Scientist: The target is an SMI1/KNR4 family protein from Archangium.

Target sequence: MATPMSLLLEEVSRDHSPLPPATPEELDAFEQWMGWKLDPDLRAFYLHCNGAKLFKTSTDCPYSIRPLSRIVRARVAIFGKRSDDDAHGPASMYALCDLQGGNYVLVDVARQENGSYPLIVGDPKAWPASAASAQIASSFSDFLERALRSKGRHDWLKGVA

Starting minibinder: MRWRIEMRAKYGGKVTRAVHEVDSLEEIAERIRRFLESLPGEEVFEIQFQASVFWFRGIRKLERGERARLEVREGRYEFVAEVERR

Predicted complex (target, then binder):
């Protein structure tokens, strides 16, 4: 039984480090500028908080979910602004969350199944070849629930194999 | 119809400037994007986000022939964009 997004967002606010919410205008501007729409889970998340750090301590931060301003193509996040071309990976994959250890959680906006973008792990050491990796979550809410239930210790690369 | 866009970015004492005359509002967005992509530093991502909101808000004013101005101070950057109809 999937946990409702509203309960997951309450937990983020109660137990973790959310940033202030984005406004509806900021979401609309983001969508128009980027050329793709936030799916319903992502839209609900960013209206609740414009990014969040989960399980943050003085020495660790297992999950850093990016604010809208830092959602960039995976190839840009990995190789820099001057590498935003198809030789450095697909244009459809965007960095959504930074994992402790240097990997990324990516959203693939070219694929939309049941109204949700799937998520994959981006290993920068293997990019762009790792763009072909299996999805790790069917939706952002699936990812968020599993991240929150992991108590900061989930091995997302194990699920990719 | 023509618009003129002038952009300036100051970063650590260095000033980068570009001026373009364009025939469409979509070209304004593209010129801002290209200008910002040429600049160093992670502050640029926040400036790009604010530029997206600026363009989103300003498109109707620009269609009416009004000018639009964005000014951002972010980290080490001072960024200005001005758009006016020619």
């Amino acid at each position: 039984m999937a946990t409702p997004m509203s309960l997951l967002l309450e937990e983020v606010s109660r137990d973790h480090s959310p940033l202030p919410p984005a406004t509806p205008e900021e979401l609309d501007a983001f969508e128009q500028w980027m050329g793709w729409k936030l799916d319903p889970d992502l839209r609900a998340f960013y209206l609740h908080c414009n990014g969040a750090k989960l399980f943050k301590t003085s020495t660790d931060c297992p999950y850093s979910i990016r604010p809208l301003s830092r959602i960039v193509r995976a190839r840009v996040a990995i190789f820099g602004k001057r590498s935003d071309d198809d030789a450095h990976g697909p244009a459809s994959m965007y960095a959504l969350c930074d994992l402790q250890g240097g990997n990324y959680v990516l959203v693939d906006v070219a694929r939309q199944e049941n109204g949700s973008y799937p998520l994959i792990v981006g290993d920068p050491k293997a990019w762009p070849a790792s763009a072909a990796s299996a999805q790790i979550a069917s939706s952002f809410s699936d990812f968020l629930e599993r991240a929150l239930r992991s108590k900061g210790r989930h091995d997302w690369l194990k699920g990719v194999a | 119809m023509r618009w003129r866009i002038e952009m300036r970015a100051k970063y650590g004492g260095k000033v980068t400037r570009a001026v373009h005359e364009v025939d469409s509002l979509e070209e304004i967005a593209e010129r801002i994007r290209r200008f910002l992509e040429s600049l160093p530093g992670e502050e640029v991502f926040e400036i790009q986000f604010q530029a997206s909101v600026f363009w989103f808000r300003g498109i109707r004013k620009l269609e009416r022939g009004e000018r639009a101005r964005l000014e951002v101070r972010e980290g080490r950057y001072e960024f200005v964009a001005e758009v006016e109809r020619r």

Colleague: The structures and binding effects here are all computed, not measured, and may be mistaken.

Scientist: Does the E37H+F45M+E46R candidate bind the target more tightly than the starting design, our first incumbent?

Colleague: No, it is predicted to bind far less tightly. In the incumbent, binder Phe45 lies against target Arg70, Val72, Val76 and Lys81, while binder Glu46 hydrogen-bonds to target Ser69 and the backbone of binder Glu37 to target Lys81. The candidate has no reliable placement. Losing the ring and putting a positive charge near target Arg70 could both hurt.

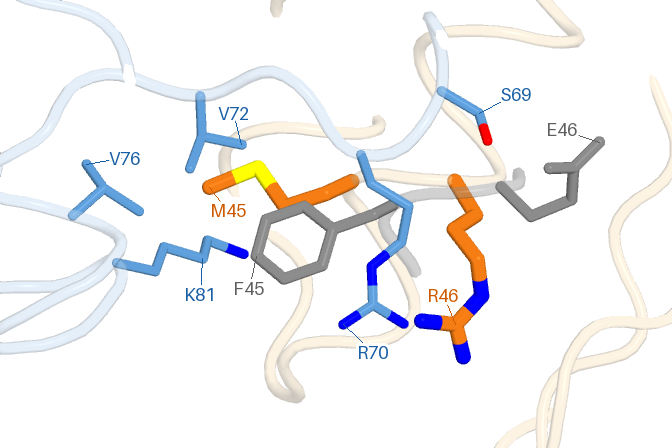
F45M and E46R beside target Ser69, Arg70, Val72, Val76 and Lys81, with old side chains gray, new ones orange and target residues blue. The close-ups each come from a single predicted structure, whose polar contacts are dashed; a bond that most other predictions lack is treated as absent in the text.

Scientist: Would E37M+F56D bind weaker than the incumbent, or stronger?

Colleague: Weaker, the prediction says. Binder Met37 rests against target Lys81, but binder Asp56 keeps no lasting contact where phenylalanine covered target Glu25, Asp28, Ala29 and Gln32. A short, negative side chain probably suits that acidic patch poorly. Binder Arg33 also loses its hydrogen bond to the backbone of target Trp33.

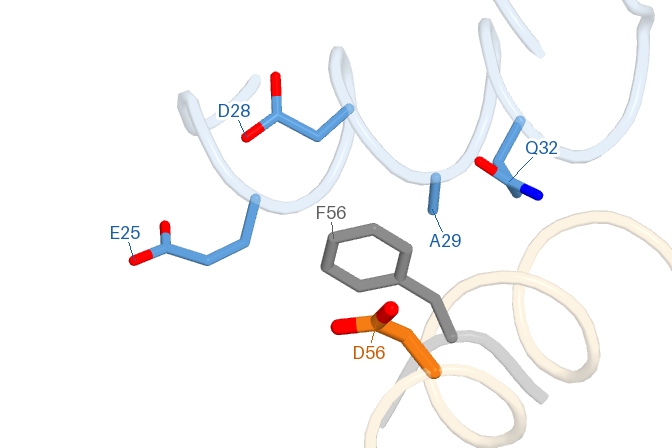
F56D with target Glu25, Asp28, Ala29 and Gln32.

Scientist: Does E37Y+F45N+W55T weaken the interaction?

Colleague: Yes, the predicted interaction is much weaker, with no trustworthy arrangement of the complex. Small polar side chains replace binder Phe45 and Trp55, the latter of which lay against target Gln32 and Trp33. Lost aromatic surface is a plausible cause, though the edits aren't tested separately.

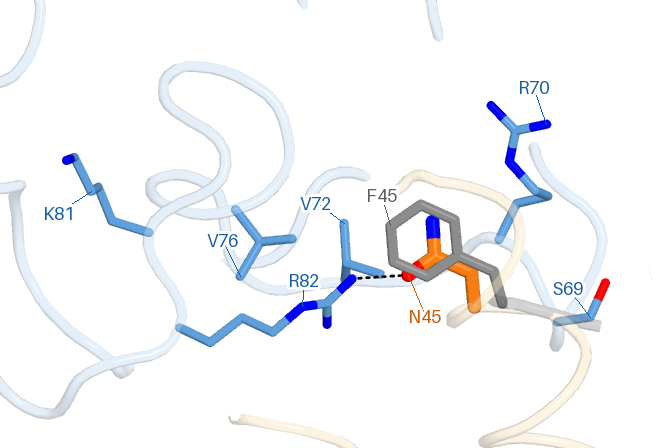
F45N with target Ser69, Arg70, Val72, Val76, Lys81 and Arg82.

Scientist: Is R33K+F45Y a tighter binder than the incumbent?

Colleague: Yes, it is predicted to be tighter, and it becomes the incumbent. Binder Lys33, in the first helix, lies on target Trp33 and hydrogen-bonds to its backbone just as arginine did. Binder Tyr45, in the second helix, keeps a ring against target Arg70, Val72 and Lys81, though not Val76. Binder Glu37 loses its backbone bond to target Lys81. The contacts don't explain the gain.

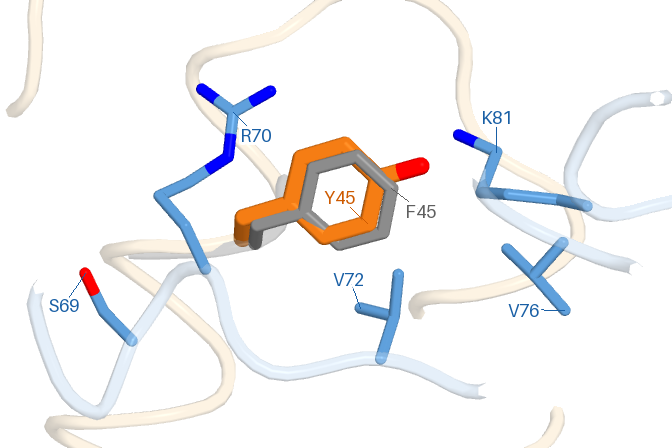
F45Y with target Ser69, Arg70, Val72, Val76 and Lys81.

Scientist: Would E42V+Q48L+F49W come out weaker or stronger?

Colleague: Much weaker, most likely, as no dependable complex is predicted. Valine cannot keep the salt bridge from binder Glu42 to target Arg70. Binder Gln48 touched target Trp33, and binder Phe49 fitted against target Glu26, Leu68 and Ser69, where tryptophan may be too bulky.

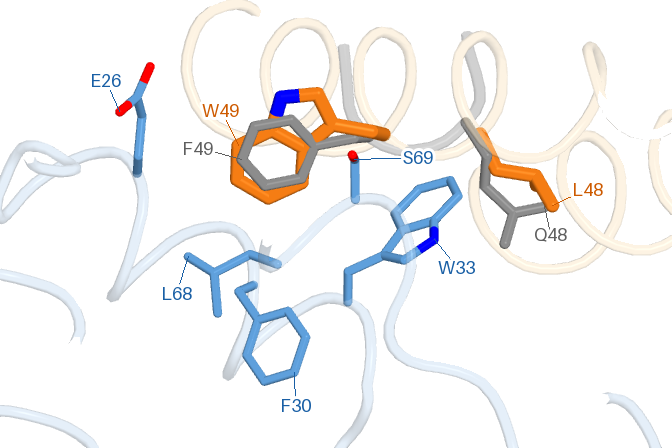
F49W and Q48L with target Glu26, Phe30, Trp33, Leu68 and Ser69.

Scientist: Does L36R+E37K+E42Q+W55Y loosen the binder's hold?

Colleague: Yes, greatly, in a prediction that leaves its position uncertain. Binder Lys37 might be expected to relieve repulsion from target Asp84, but it and binder Arg36 bring positive charge near target Lys81. The salt bridge from binder Glu42 is removed again, and the ring at binder position 55 shrinks. Any of these could contribute.

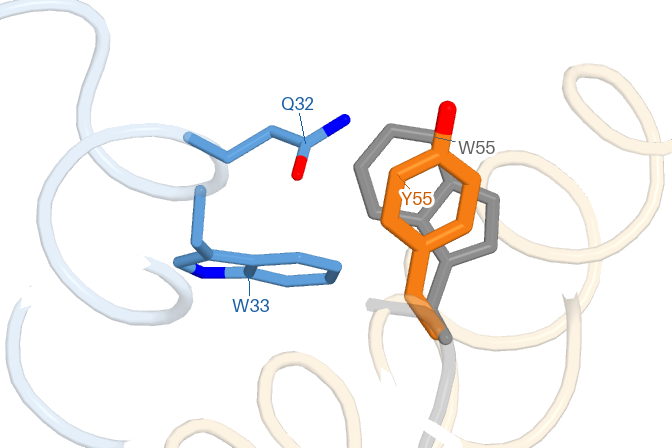
W55Y with target Gln32 and Trp33.

Scientist: Does E46Y+F49S+F56W bind more tightly than the incumbent?

Colleague: No, far less tightly by prediction, and without a convincing docking. The edits replace binder Glu46, the hydrogen-bond partner of target Ser69, strip the ring from binder Phe49 and enlarge binder Phe56. Serine probably leaves a gap beside target Leu68, so this says little about tryptophan at binder position 56.

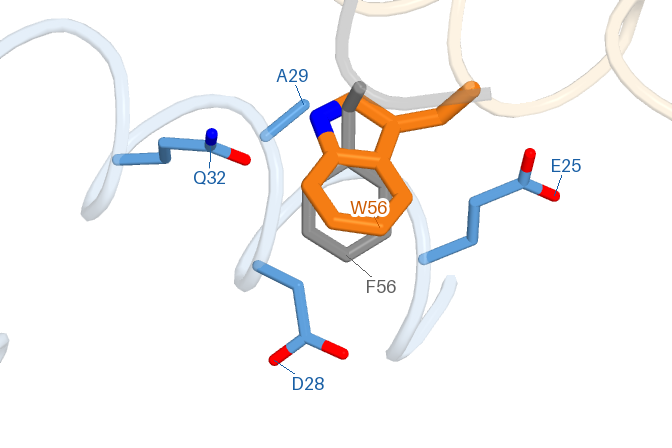
F56W with target Glu25, Asp28, Ala29 and Gln32.

Scientist: Weaker or stronger with L39A+V44A+Q48H?

Colleague: Much weaker, as modelled. Binder Leu39, in the loop between the helices, made a backbone hydrogen bond to target Lys81. Alanine only grazes that residue, as binder position 44 does before and after, and binder Tyr45 loses contact with it. Binder His48 and Ala29 draw back from target Trp33, although binder Ala51 now reaches it. Trimming side chains may let the loop shift, which would explain how a backbone bond is lost.

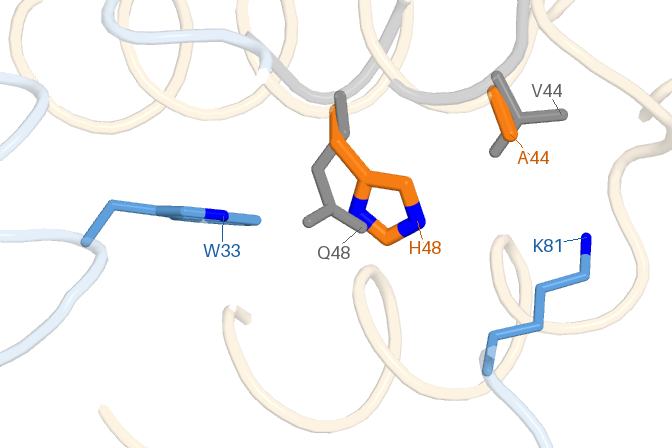
Q48H and V44A with target Trp33 and Lys81.

Scientist: Does I32A+E42P weaken the interaction?

Colleague: Yes, sharply, according to the prediction, which finds no credible bound position. Binder Ile32 leaned on target Trp33, and alanine offers much less surface. Proline at binder position 42 cannot pair with target Arg70 and may also distort the second helix.

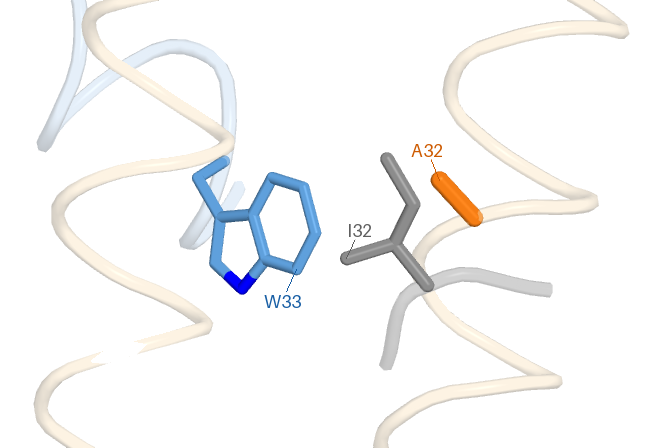
I32A with target Trp33.

Scientist: Would Y45F+W55F+R57E hold the target more tightly than the incumbent?

Colleague: No, it is expected to hold less tightly. Binder Phe45 regains target Val76, and backbone bonds form from binder Glu37 to target Lys81 and from binder Glu42 to target Arg70. But binder Phe55 only brushes target Gln32 and Trp33, and binder Glu57 puts a like charge where arginine formed a salt bridge with target Glu25. That repulsion may outweigh the gains.

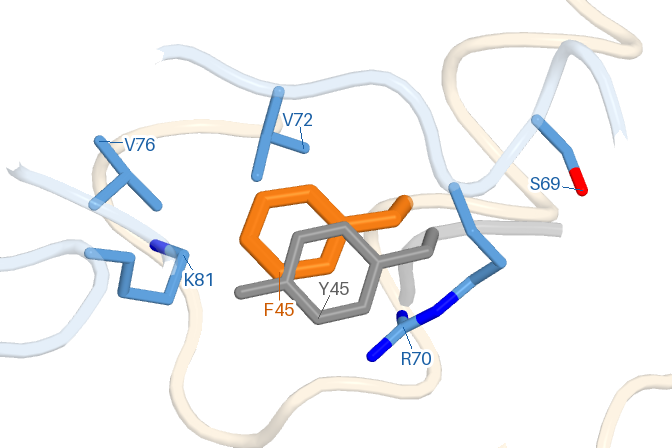
Y45F with target Ser69, Arg70, Val72, Val76 and Lys81.

Scientist: Would A51V+V53L+R57K be weaker or stronger?

Colleague: Weaker, on the computed evidence. Binder Val51 meets target Trp33 more fully, and binder Leu53 adds target Glu25 to its contacts with Glu26 and Ala29. Binder Lys57 still touches target Glu25, but without the salt bridge. That loss or crowding could be responsible; either way, extra contact doesn't guarantee a better design.

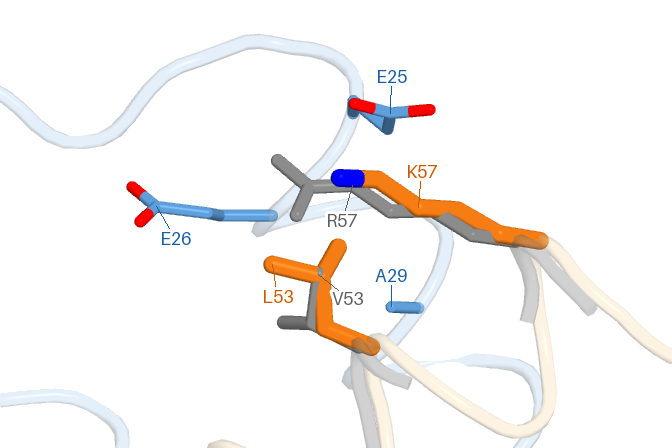
V53L and R57K with target Glu25, Glu26 and Ala29.

Scientist: Does K33S+L39E+E42K+F56H weaken binding?

Colleague: Yes, heavily in the prediction, with no settled placement. Binder Lys42 would face target Arg70 with a like charge, and binder Ser33 has little length to lay along target Trp33. The loop's Leu39 turns acidic and the binder's Phe56 ring becomes smaller and more polar, so no single cause stands out.

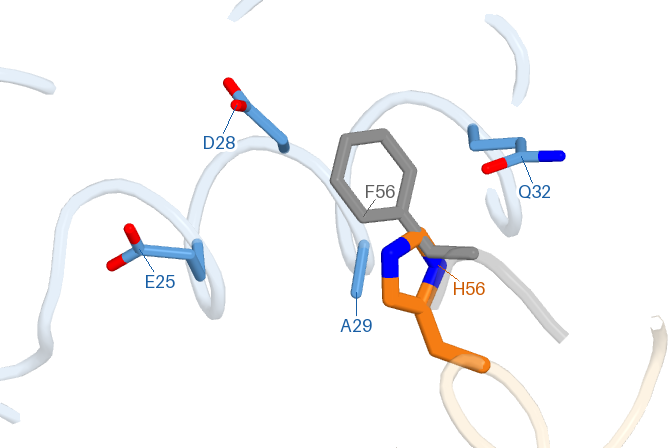
F56H with target Glu25, Asp28, Ala29 and Gln32.

Scientist: Does A29M+S52A+W55F+F56Y bind more tightly than the incumbent?

Colleague: Yes, more tightly as predicted, so it is the new incumbent. Binder Tyr56 keeps the ring's contacts with target Glu25, Asp28, Ala29 and Gln32, and adds a hydrogen bond to Asp28. Binder Met29 and Ala52 offer target Trp33 more hydrophobic partners than before. Binder Ala51 joins them, while binder Gln48 recedes and binder Phe55 keeps only target Gln32. The hydroxyl and the greasier surroundings may both help, but neither is isolated.

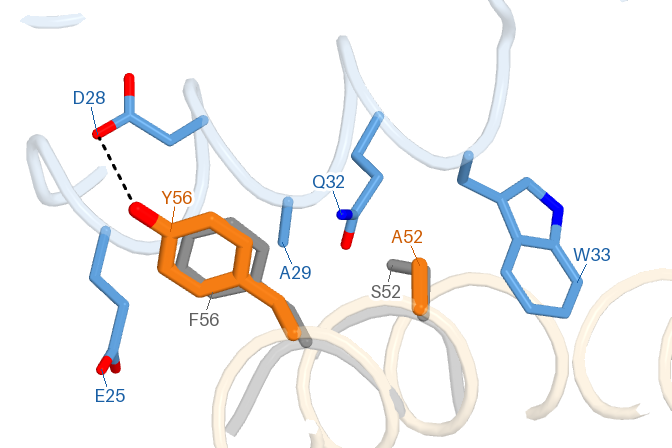
F56Y and S52A with target Glu25, Asp28, Ala29, Gln32 and Trp33.

Scientist: Would E37L+L39Y+Q48V+V53K bind weaker or stronger?

Colleague: Far weaker, the modelling suggests. Binder Lys53 gains a salt bridge with target Glu26 where valine touched target Ala29, and binder Val48 reaches target Trp33. Binder Tyr39 keeps the backbone bond to target Lys81, which binder Leu37 just skims. Yet binder Met29 and Ile32 leave target Trp33, and binder Lys33 loses its bond there. The first helix seems to shift, and new contacts elsewhere don't appear to compensate.

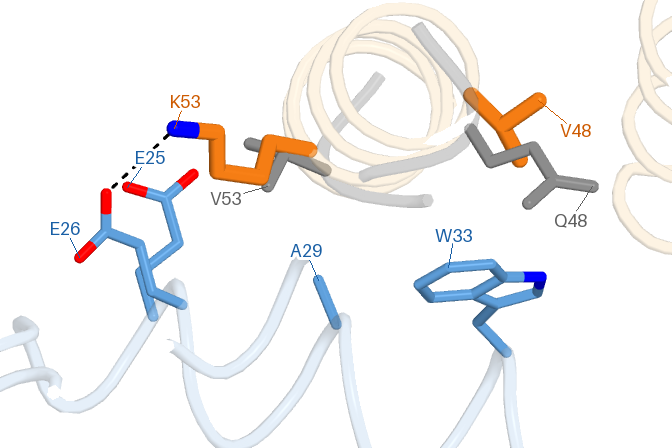
V53K and Q48V with target Glu25, Glu26, Ala29 and Trp33.

Scientist: Does E26R+E37D+R57L weaken the interaction?

Colleague: No, the predicted interaction tightens, and this candidate takes over. Binder Asp37 rests against target Lys81, where glutamate sat near the like-charged target Asp84, and binder Lys33 now forms a salt bridge with Asp84. Binder Leu57 lies against target Glu25 without arginine's salt bridge, so that pairing looks dispensable. Binder position 26 makes no lasting contact either way. Binder Phe49 gains target Phe30 and binder Val53 gains target Glu26, while target Trp33 loses binder Ile32, Ala51 and the Lys33 hydrogen bond. Better charge matching may help, though no edit can take sole credit.

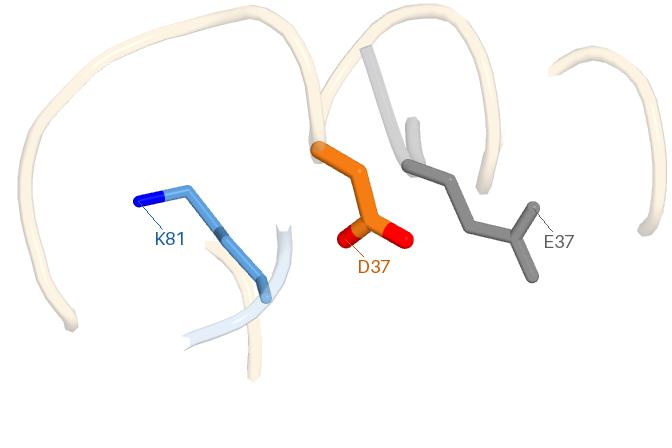
E37D with target Lys81.

Scientist: Which design is best overall?

Colleague: That one, carrying E26R+A29M+R33K+E37D+F45Y+S52A+W55F+F56Y+R57L. It is predicted to bind far better than the start, with a confidently modelled interface.

Final sequence: MRWRIEMRAKYGGKVTRAVHEVDSLREIMERIKRFLDSLPGEEVYEIQFQAAVFFYLGIRKLERGERARLEVREGRYEFVAEVERR

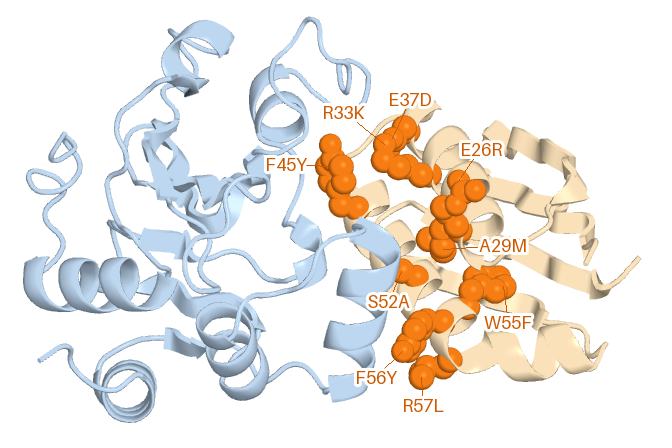
The final complex, with the target pale blue, the binder pale orange and side chains that differ from the start as orange spheres.

Scientist: What does this target want from a binder?

Colleague: The predictions favor aromatic rings along the binder's second helix: Tyr45 against target Arg70, Val72, Val76 and Lys81; Phe49 against target Glu26, Phe30, Leu68 and Ser69; and Tyr56 against target Asp28, Ala29 and Gln32. They favor nonpolar cover for target Trp33, from binder Met29, Ala52 and the stem of Lys33, with binder Val53 and Leu57 lying along the target's Glu25 to Ala29 stretch.

The favored polar links are binder Glu42 to target Arg70, binder Glu46 to target Ser69, binder Lys33 to target Asp84, and backbone bonds from binder Ser38 and Leu39 to target Arg82 and Lys81.

They argue against swapping those rings for small polar residues, putting acids at binder positions 56 or 57, trimming the loop, or replacing binder Glu42, which always accompanies a large predicted loss. Every candidate combines edits, so these preferences remain inferences.